The target was the ribonuclease P protein component from the Terrabacteria group.

Target sequence: MRRVVKREHRILKNEQFQNIIKNGKLTKTPLCYGYFAPNELETLRVGVAVSKKIGNAVTRNKIKRQIKAIVRPYIKTHTGDFIIVAKKEINNSSFGDLVDAIAKIFDSNGD

Starting nanobody, numbered sequentially along the chain: DVQLVESGGGLVQPGGSLRLSCAASESIASIKLLAWYRQGPGEQRELVAVIFSLGGTVYADSVKGRFTISRDNAKNMVYLLMSNLRPEDTAVYYCNRNREEPWGQGTQVTVSS

Co-folded model of the target and the binder:
Amino acid sequence: MRRVVKREHRILKNEQFQNIIKNGKLTKTPLCYGYFAPNELETLRVGVAVSKKIGNAVTRNKIKRQIKAIVRPYIKTHTGDFIIVAKKEINNSSFGDLVDAIAKIFDSNGD
Amino acid sequence: DVQLVESGGGLVQPGGSLRLSCAASESIASIKLLAWYRQGPGEQRELVAVIFSLGGTVYADSVKGRFTISRDNAKNMVYLLMSNLRPEDTAVYYCNRNREEPWGQGTQVTVSS
Repeated sequence: MRRVVKREHRILKNEQFQNIIKNGKLTKTPLCYGYFAPNELETLRVGVAVSKKIGNAVTRNKIKRQIKAIVRPYIKTHTGDFIIVAKKEINNSSFGDLVDAIAKIFDSNGD
Repeated sequence: DVQLVESGGGLVQPGGSLRLSCAASESIASIKLLAWYRQGPGEQRELVAVIFSLGGTVYADSVKGRFTISRDNAKNMVYLLMSNLRPEDTAVYYCNRNREEPWGQGTQVTVSS
């Protein structure tokens, strides 16, 4: 049985990651960058990058979890490849600020 | 342009339940993001829950598993069902589309024995 499953795809290969950053459309927000490239799938794929410069492992994992939770609703309305890159400002932001920043990225592309 | 009016607050015992309502003056069907916020005494307003146009939801960690946000586009209503309430949930609750001014009057929820 073949089915294109619309879901967040956490795993992007390094080559796909670099291609999207190199060739994709950039959306800047106060808390993160969003890179977008269309894909040939009818699904949303999201990669999340949080540099070690942002914080320790506990901090980085919390940020990744928050971003993944916020992205999940967009699976129903968006397709394409997105990479979300955290900026250091994310450490001093509220959860609501992060929701707004990610909304800006998805309002720009993929729907 | 759209007005959002909160209601349904009250005094409730710990462990109790309450449903807040948010009535919109116009259609909410095209509004991509609607949310509940709350502000406790002396605290900053914080996001509680978000609901998207197709029903996806996001919750603050402090309420996950206890609160449920929903929307009824036909009635132009957003709801917050609060269960297993705790004293720390005491706050004025606000409904808003994207932290846009002006905020409504809010509805007070007080959890006290």

The structures and binding outcomes here are all predictions, with no measured affinities behind them.

The first mutant carried K32L in the binder's CDR1, where Lys32 had formed salt bridges with the target's Asp107 and Asp111. It was predicted to bind much more weakly than the starting design and could not be placed on the target with confidence. Leucine has no charge to offer these carboxylates, so the loss of ion pairing was a likely cause. The starting sequence remained the working design.

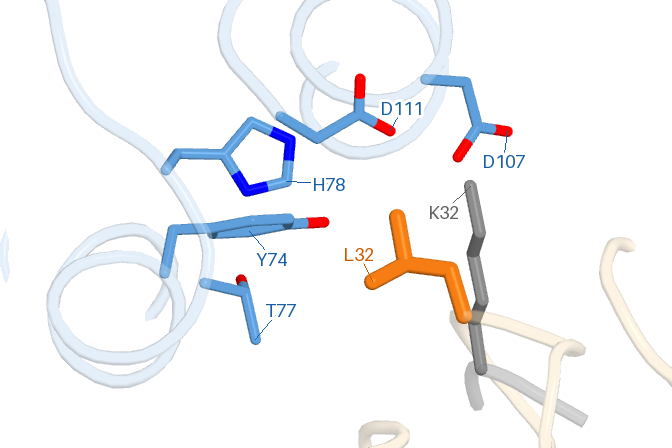
The K32L swap near target Tyr74, Asp107 and Asp111, with the old side chain in gray, the new one in orange and target residues in blue. The close-ups each come from a single predicted structure, whose polar contacts are dashed; the description keeps to bonds found in a majority of the models.

In CDR2, G55S added a small side chain at Gly55, which had made no steady contact with the target. The swap was predicted to destabilize the complex severely and was dropped. No reliable bound structure emerged, so contacts could not explain the result. The loop may have needed a backbone conformation that glycine adopts more easily than serine.

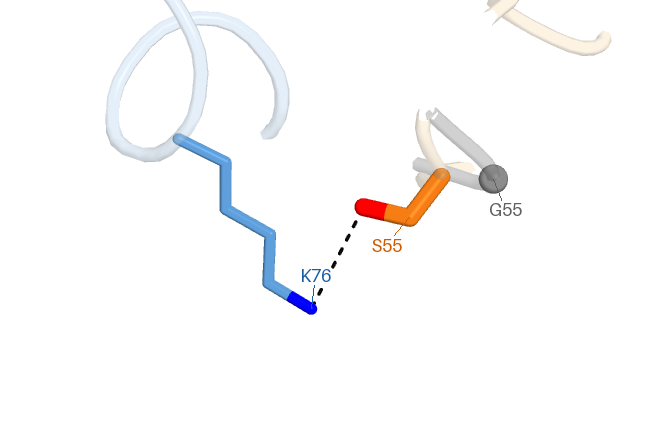
The G55S swap beside target Lys76.

The neighboring binder residue, Leu54, lay against the target's Lys76 and Thr77, and L54R replaced it with arginine. Much weaker binding was predicted, and leucine stayed. The mutant had no well-defined position on the target, plausibly because it brought a positive charge close to that of Lys76.

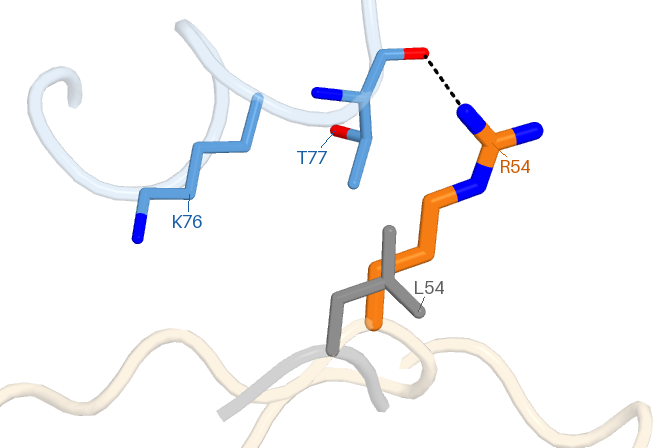
The L54R swap with target Lys76 and Thr77.

V58M lengthened a CDR2 side chain that sat among the target's Ile70, Pro73 and Phe95. This mutant was predicted to bind far more weakly and was set aside. Its bound arrangement was uncertain. Methionine preserves the nonpolar character of valine, so its greater length and flexibility were the more likely difficulty.

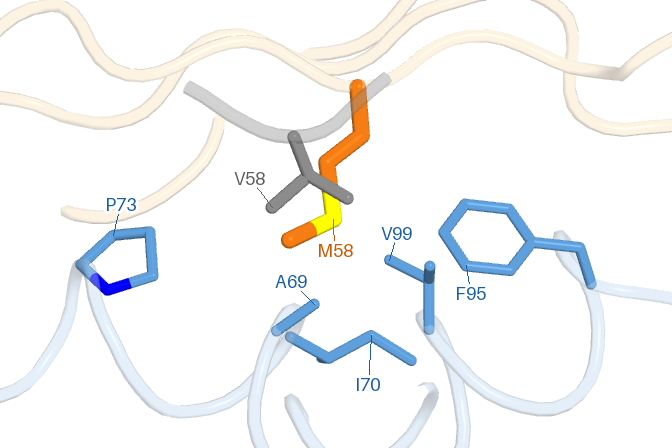
The V58M swap among target Ala69, Ile70, Pro73, Phe95 and Val99.

G56D placed an aspartate in CDR2 where Gly56 had only grazed the target's Pro73. The swap was predicted to stabilize the complex. Asp56 rested against Pro73 and Lys76 and formed a salt bridge with the lysine, while the binder's Leu54 lost its packing against target Thr77. Pairing a carboxylate with a nearby positive charge probably accounted for the gain in this background. The mutant became the working design.

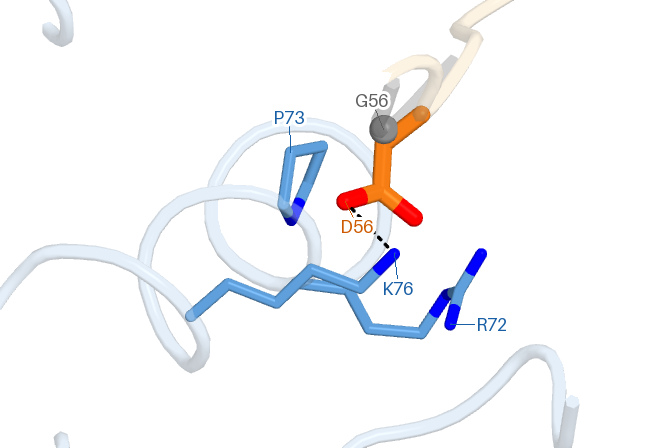
The G56D swap near target Arg72, Pro73 and Lys76.

On that new background, V58I added a carbon to the valine that touched target Ile70, Pro73 and Phe95. The mutant was predicted to bind more weakly, and valine was retained. Ile58 kept Ile70 and Phe95 but lost Pro73. Elsewhere, the binder's Asp56 no longer packed against target Lys76, nor its Ala60 against Phe95. The extra bulk may have disturbed a close fit.

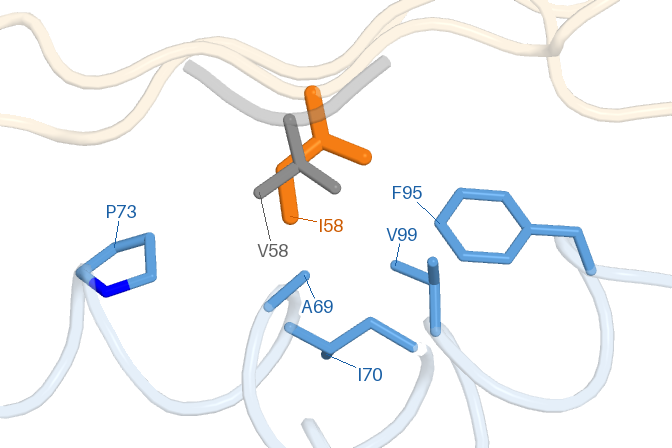
The V58I swap with target Ile70, Pro73, Phe95 and Val99.

L33I moved the branch point of Leu33, a CDR1 residue in marginal contact with the target's Ala103. The change was predicted to destabilize the complex and was not kept. Ile33 merely brushed target Tyr74 and Ala103, so the contacts gave no clear explanation. Branching next to the backbone may have suited this position less well.

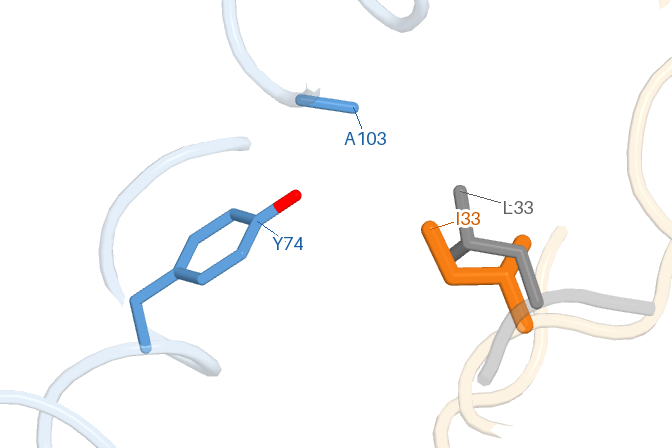
The L33I swap beside target Tyr74 and Ala103.

K32D reversed the charge of the binder's Lys32, which in the working design only just reached target Asp107. Binding was predicted to be far weaker, with no dependable placement of the nanobody, and lysine stayed. Aspartate would probably be repelled by this acidic part of the target. Together with K32L, the result suggested that a positive charge mattered here even without a close salt bridge.

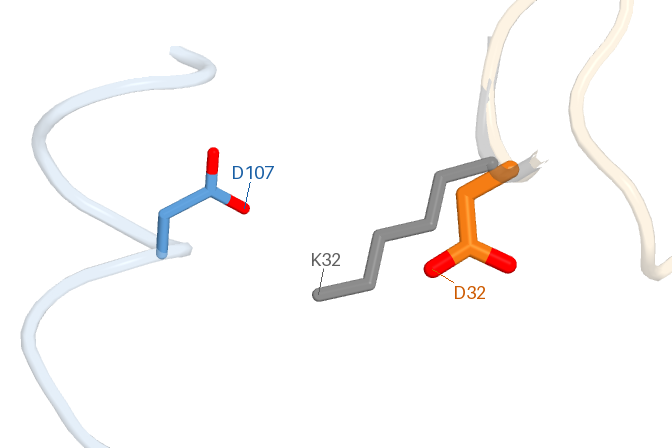
The K32D mutant laid onto the earlier design's pose, near target Asp107.

In CDR3, R99G removed an arginine side chain that lay against target Gly96 and formed salt bridges with Asp97 and Asp100. This mutant was predicted to bind more weakly and was discarded. Gly99 made no lasting contact with the target. The likely costs were the loss of a polar partner for the aspartates and a more flexible loop.

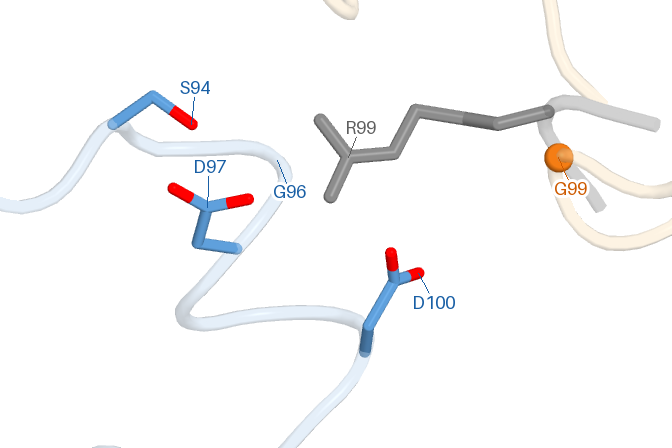
The R99G swap near target Ser94, Gly96, Asp97 and Asp100.

R99Q exchanged the same arginine, with its contacts to target Gly96, Asp97 and Asp100, for a neutral amide. Tighter binding was predicted. Gln99 formed hydrogen bonds with Asp97 and Asp100, and the binder's Lys32 regained its salt bridge to Asp107, although Val58 lost its packing against target Pro73 and Ala60 against Phe95. Read alongside R99G, this suggested that the site needed a hydrogen-bond donor within reach of the aspartates more than it needed a charge. R99Q joined G56D in the working design.

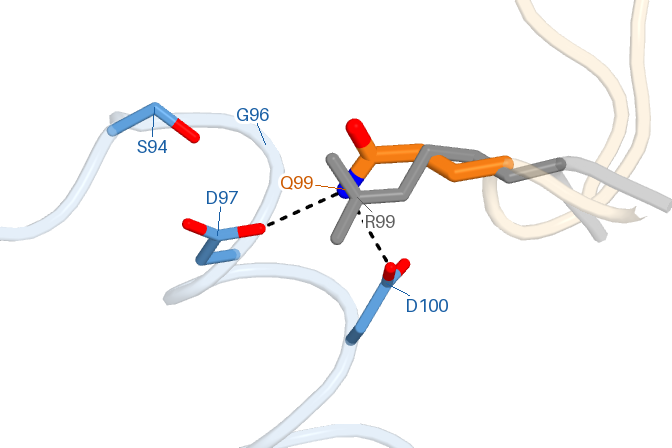
The R99Q swap with target Ser94, Gly96, Asp97 and Asp100.

L54Y introduced an aromatic ring where the binder's Leu54 now touched both Lys76 and Thr77 of the target. The swap was predicted to destabilize the complex greatly and was rejected. Tyr54 met the same residues, so the contacts did not account for the loss. A broad, rigid ring may have fitted this helical surface less comfortably than leucine.

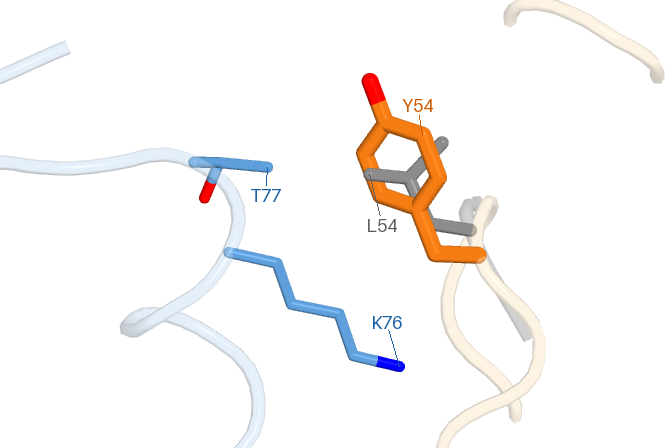
The L54Y swap beside target Lys76 and Thr77.

Phe52 in CDR2 rested on the target's Pro73 and Tyr74, and F52W enlarged its ring system. Predicted binding was essentially unchanged. Trp52 kept those contacts, reached Ile70 and formed a hydrogen bond with Tyr74. The binder's Lys32 also gained a salt bridge to Asp111, but Val58 lost its contact with Ile70. The gains may have been offset as tryptophan took over surface from valine. The working design kept phenylalanine.

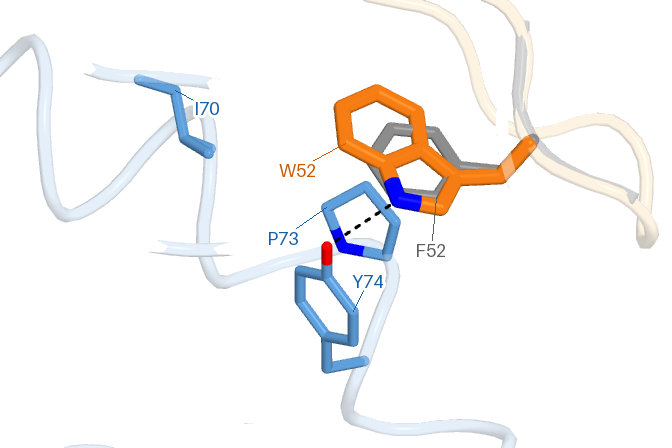
The F52W swap with target Ile70, Pro73 and Tyr74.

N98S shortened a CDR3 asparagine that had a hydrogen bond to the target's Asp100. The mutant was predicted to bind about as tightly as the working design, which stayed as it was. Ser98 scarcely reached Asp100, while the binder's Gln99 settled against target Gly96 and Lys32 gained a salt bridge to Asp111. Either the original hydrogen bond contributed little or these adjustments made up for it.

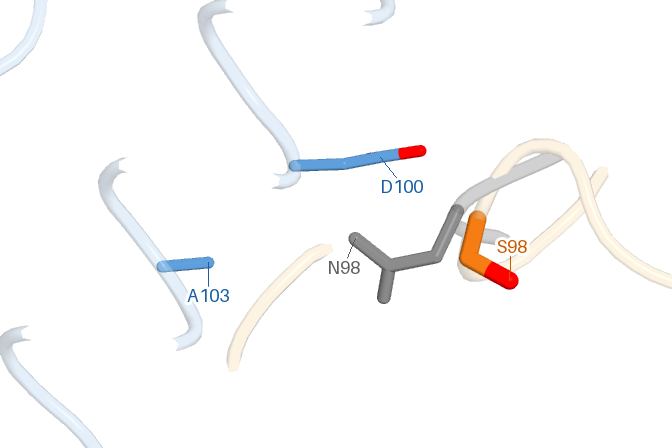
The N98S swap near target Asp100 and Ala103.

With F52T, the binder's ring against target Pro73 and Tyr74 gave way to a small polar side chain. A large destabilization of the complex was predicted, and the swap was abandoned. No trustworthy binding geometry was found. Since tryptophan had been tolerated, the position probably required a broad aromatic face that threonine could not supply.

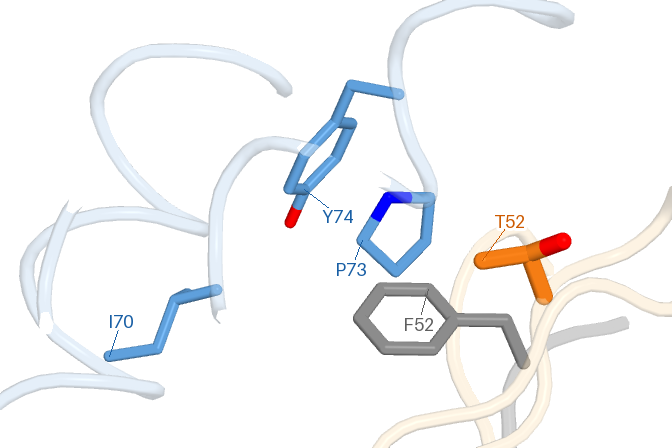
The F52T swap beside target Ile70, Pro73 and Tyr74.

L54F put phenylalanine in place of the leucine that contacted target Lys76 and Thr77. This mutant was predicted to bind much more weakly, so leucine was again retained. Phe54 touched Thr77 but no longer packed against Lys76. Arginine, tyrosine and phenylalanine had all fared poorly here, which pointed to size or shape as a shared problem beyond any effect of charge or a hydroxyl group.

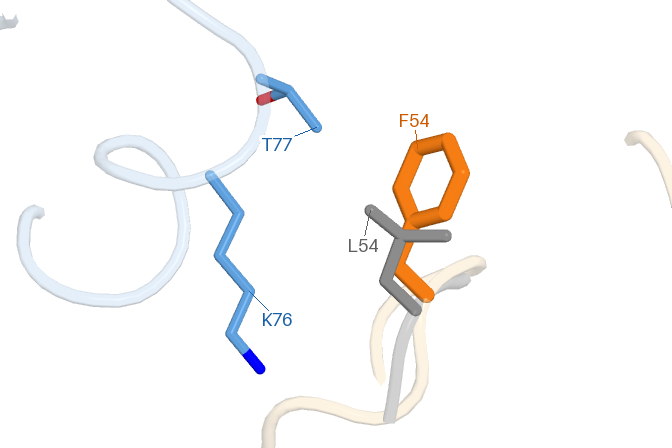
The L54F swap with target Lys76 and Thr77.

V58I was then made in the design containing Gln99, where Val58 touched target Ile70 and Phe95. The swap was predicted to destabilize the complex strongly and was not carried forward. Ile58 kept the same partners, while the salt bridge from the binder's Lys32 shifted from Asp107 to Asp111. Local contacts did not explain so large a loss, though the distant shift hinted that added bulk altered how the nanobody sat.

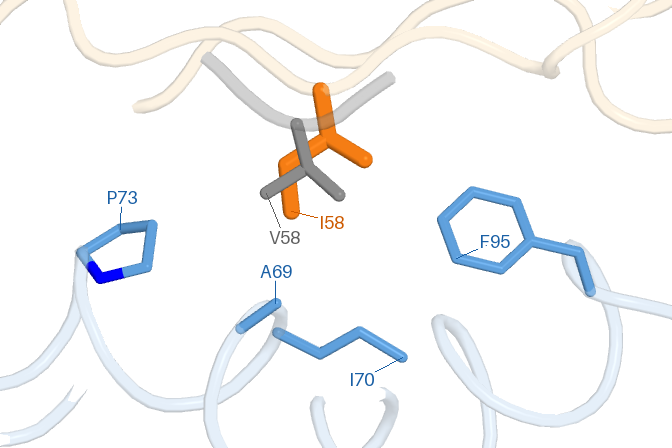
The V58I swap among target Ala69, Ile70, Pro73 and Phe95.

L33R brought a long, positively charged side chain into CDR1, where Leu33 had made only glancing contact with target Val99 and Ala103. The mutant was predicted to bind much more tightly. Arg33 lay against Ala103, formed a hydrogen bond with Tyr74 and made a salt bridge with Asp107. The binder's Val58 also recovered its contact with Pro73, and Gln99 packed against target Gly96 and hydrogen-bonded to its backbone. Arginine apparently reached polar partners that neither leucine nor isoleucine could satisfy. The swap entered the working design.

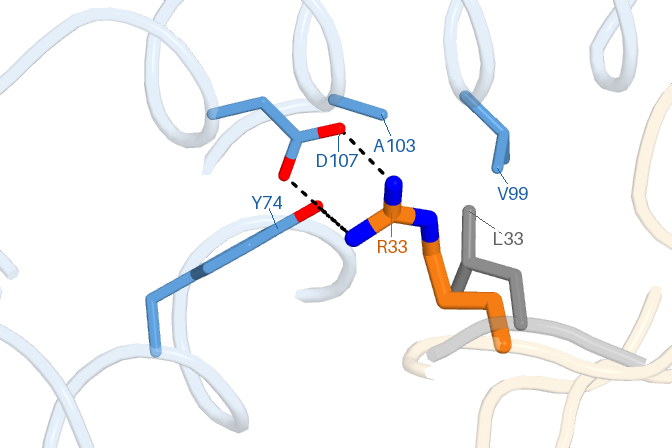
The L33R swap near target Tyr74, Val99, Ala103 and Asp107.

D56G restored the original glycine in CDR2, removing an aspartate that touched target Pro73 and Lys76 and formed a salt bridge with the latter. The predicted stability of the complex was about the same. Gly56 only skimmed Pro73, so the earlier benefit of aspartate seemed to depend on context, perhaps fading once Arg33 and Gln99 helped hold the nanobody in place. The working design retained Asp56.

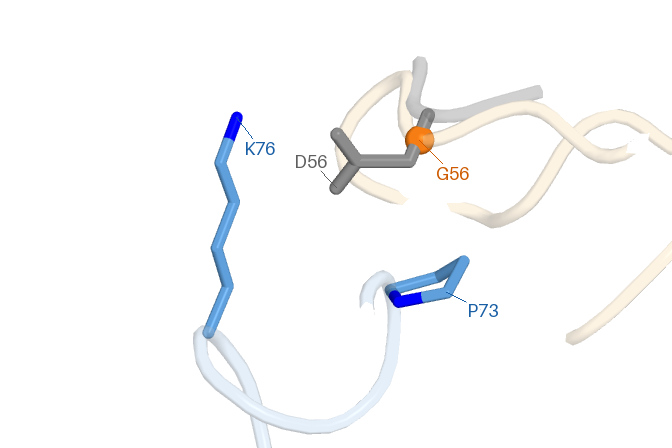
The D56G swap beside target Pro73 and Lys76.

The best design overall carried L33R, G56D and R99Q. It was predicted to bind much more tightly than the starting nanobody, and its interface was modelled with confidence.

Final sequence: DVQLVESGGGLVQPGGSLRLSCAASESIASIKRLAWYRQGPGEQRELVAVIFSLGDTVYADSVKGRFTISRDNAKNMVYLLMSNLRPEDTAVYYCNRNQEEPWGQGTQVTVSS

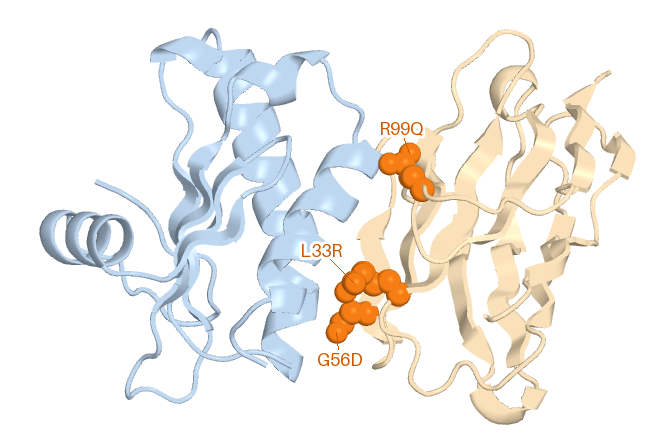
The whole final complex, with the target in pale blue, the binder in pale orange and the side chains changed by L33R, G56D and R99Q as orange spheres.

The predictions favored a binder that covered the nonpolar surface of the target's helices with closely fitted side chains. Binder position 52 called for an aromatic ring, either phenylalanine or tryptophan, against target Pro73 and Tyr74. Valine was preferred at 58 against Ile70, Pro73 and Phe95, leucine at 54 against Lys76 and Thr77, and glycine at 55. In the framework, Leu47 covered target Phe95, Gly96 and Val99, and Asp61 paired with target Arg65, although neither binder position was varied.

Around that core, the predictions favored polar partners for the target's aspartates. Lys32 and Arg33 of the binder supplied positive charge near Asp107, with arginine giving the largest predicted gain, while a hydrogen-bonding glutamine at 99 suited Asp97 and Asp100. An aspartate at binder position 56 helped early but later appeared dispensable, and position 98 accepted asparagine or serine. The swaps to avoid, by these predictions, were those that removed or reversed the charge at 32, put isoleucine at 33, took away the ring at 52, enlarged the residues at 54, 55 or 58, or stripped the side chain from 99.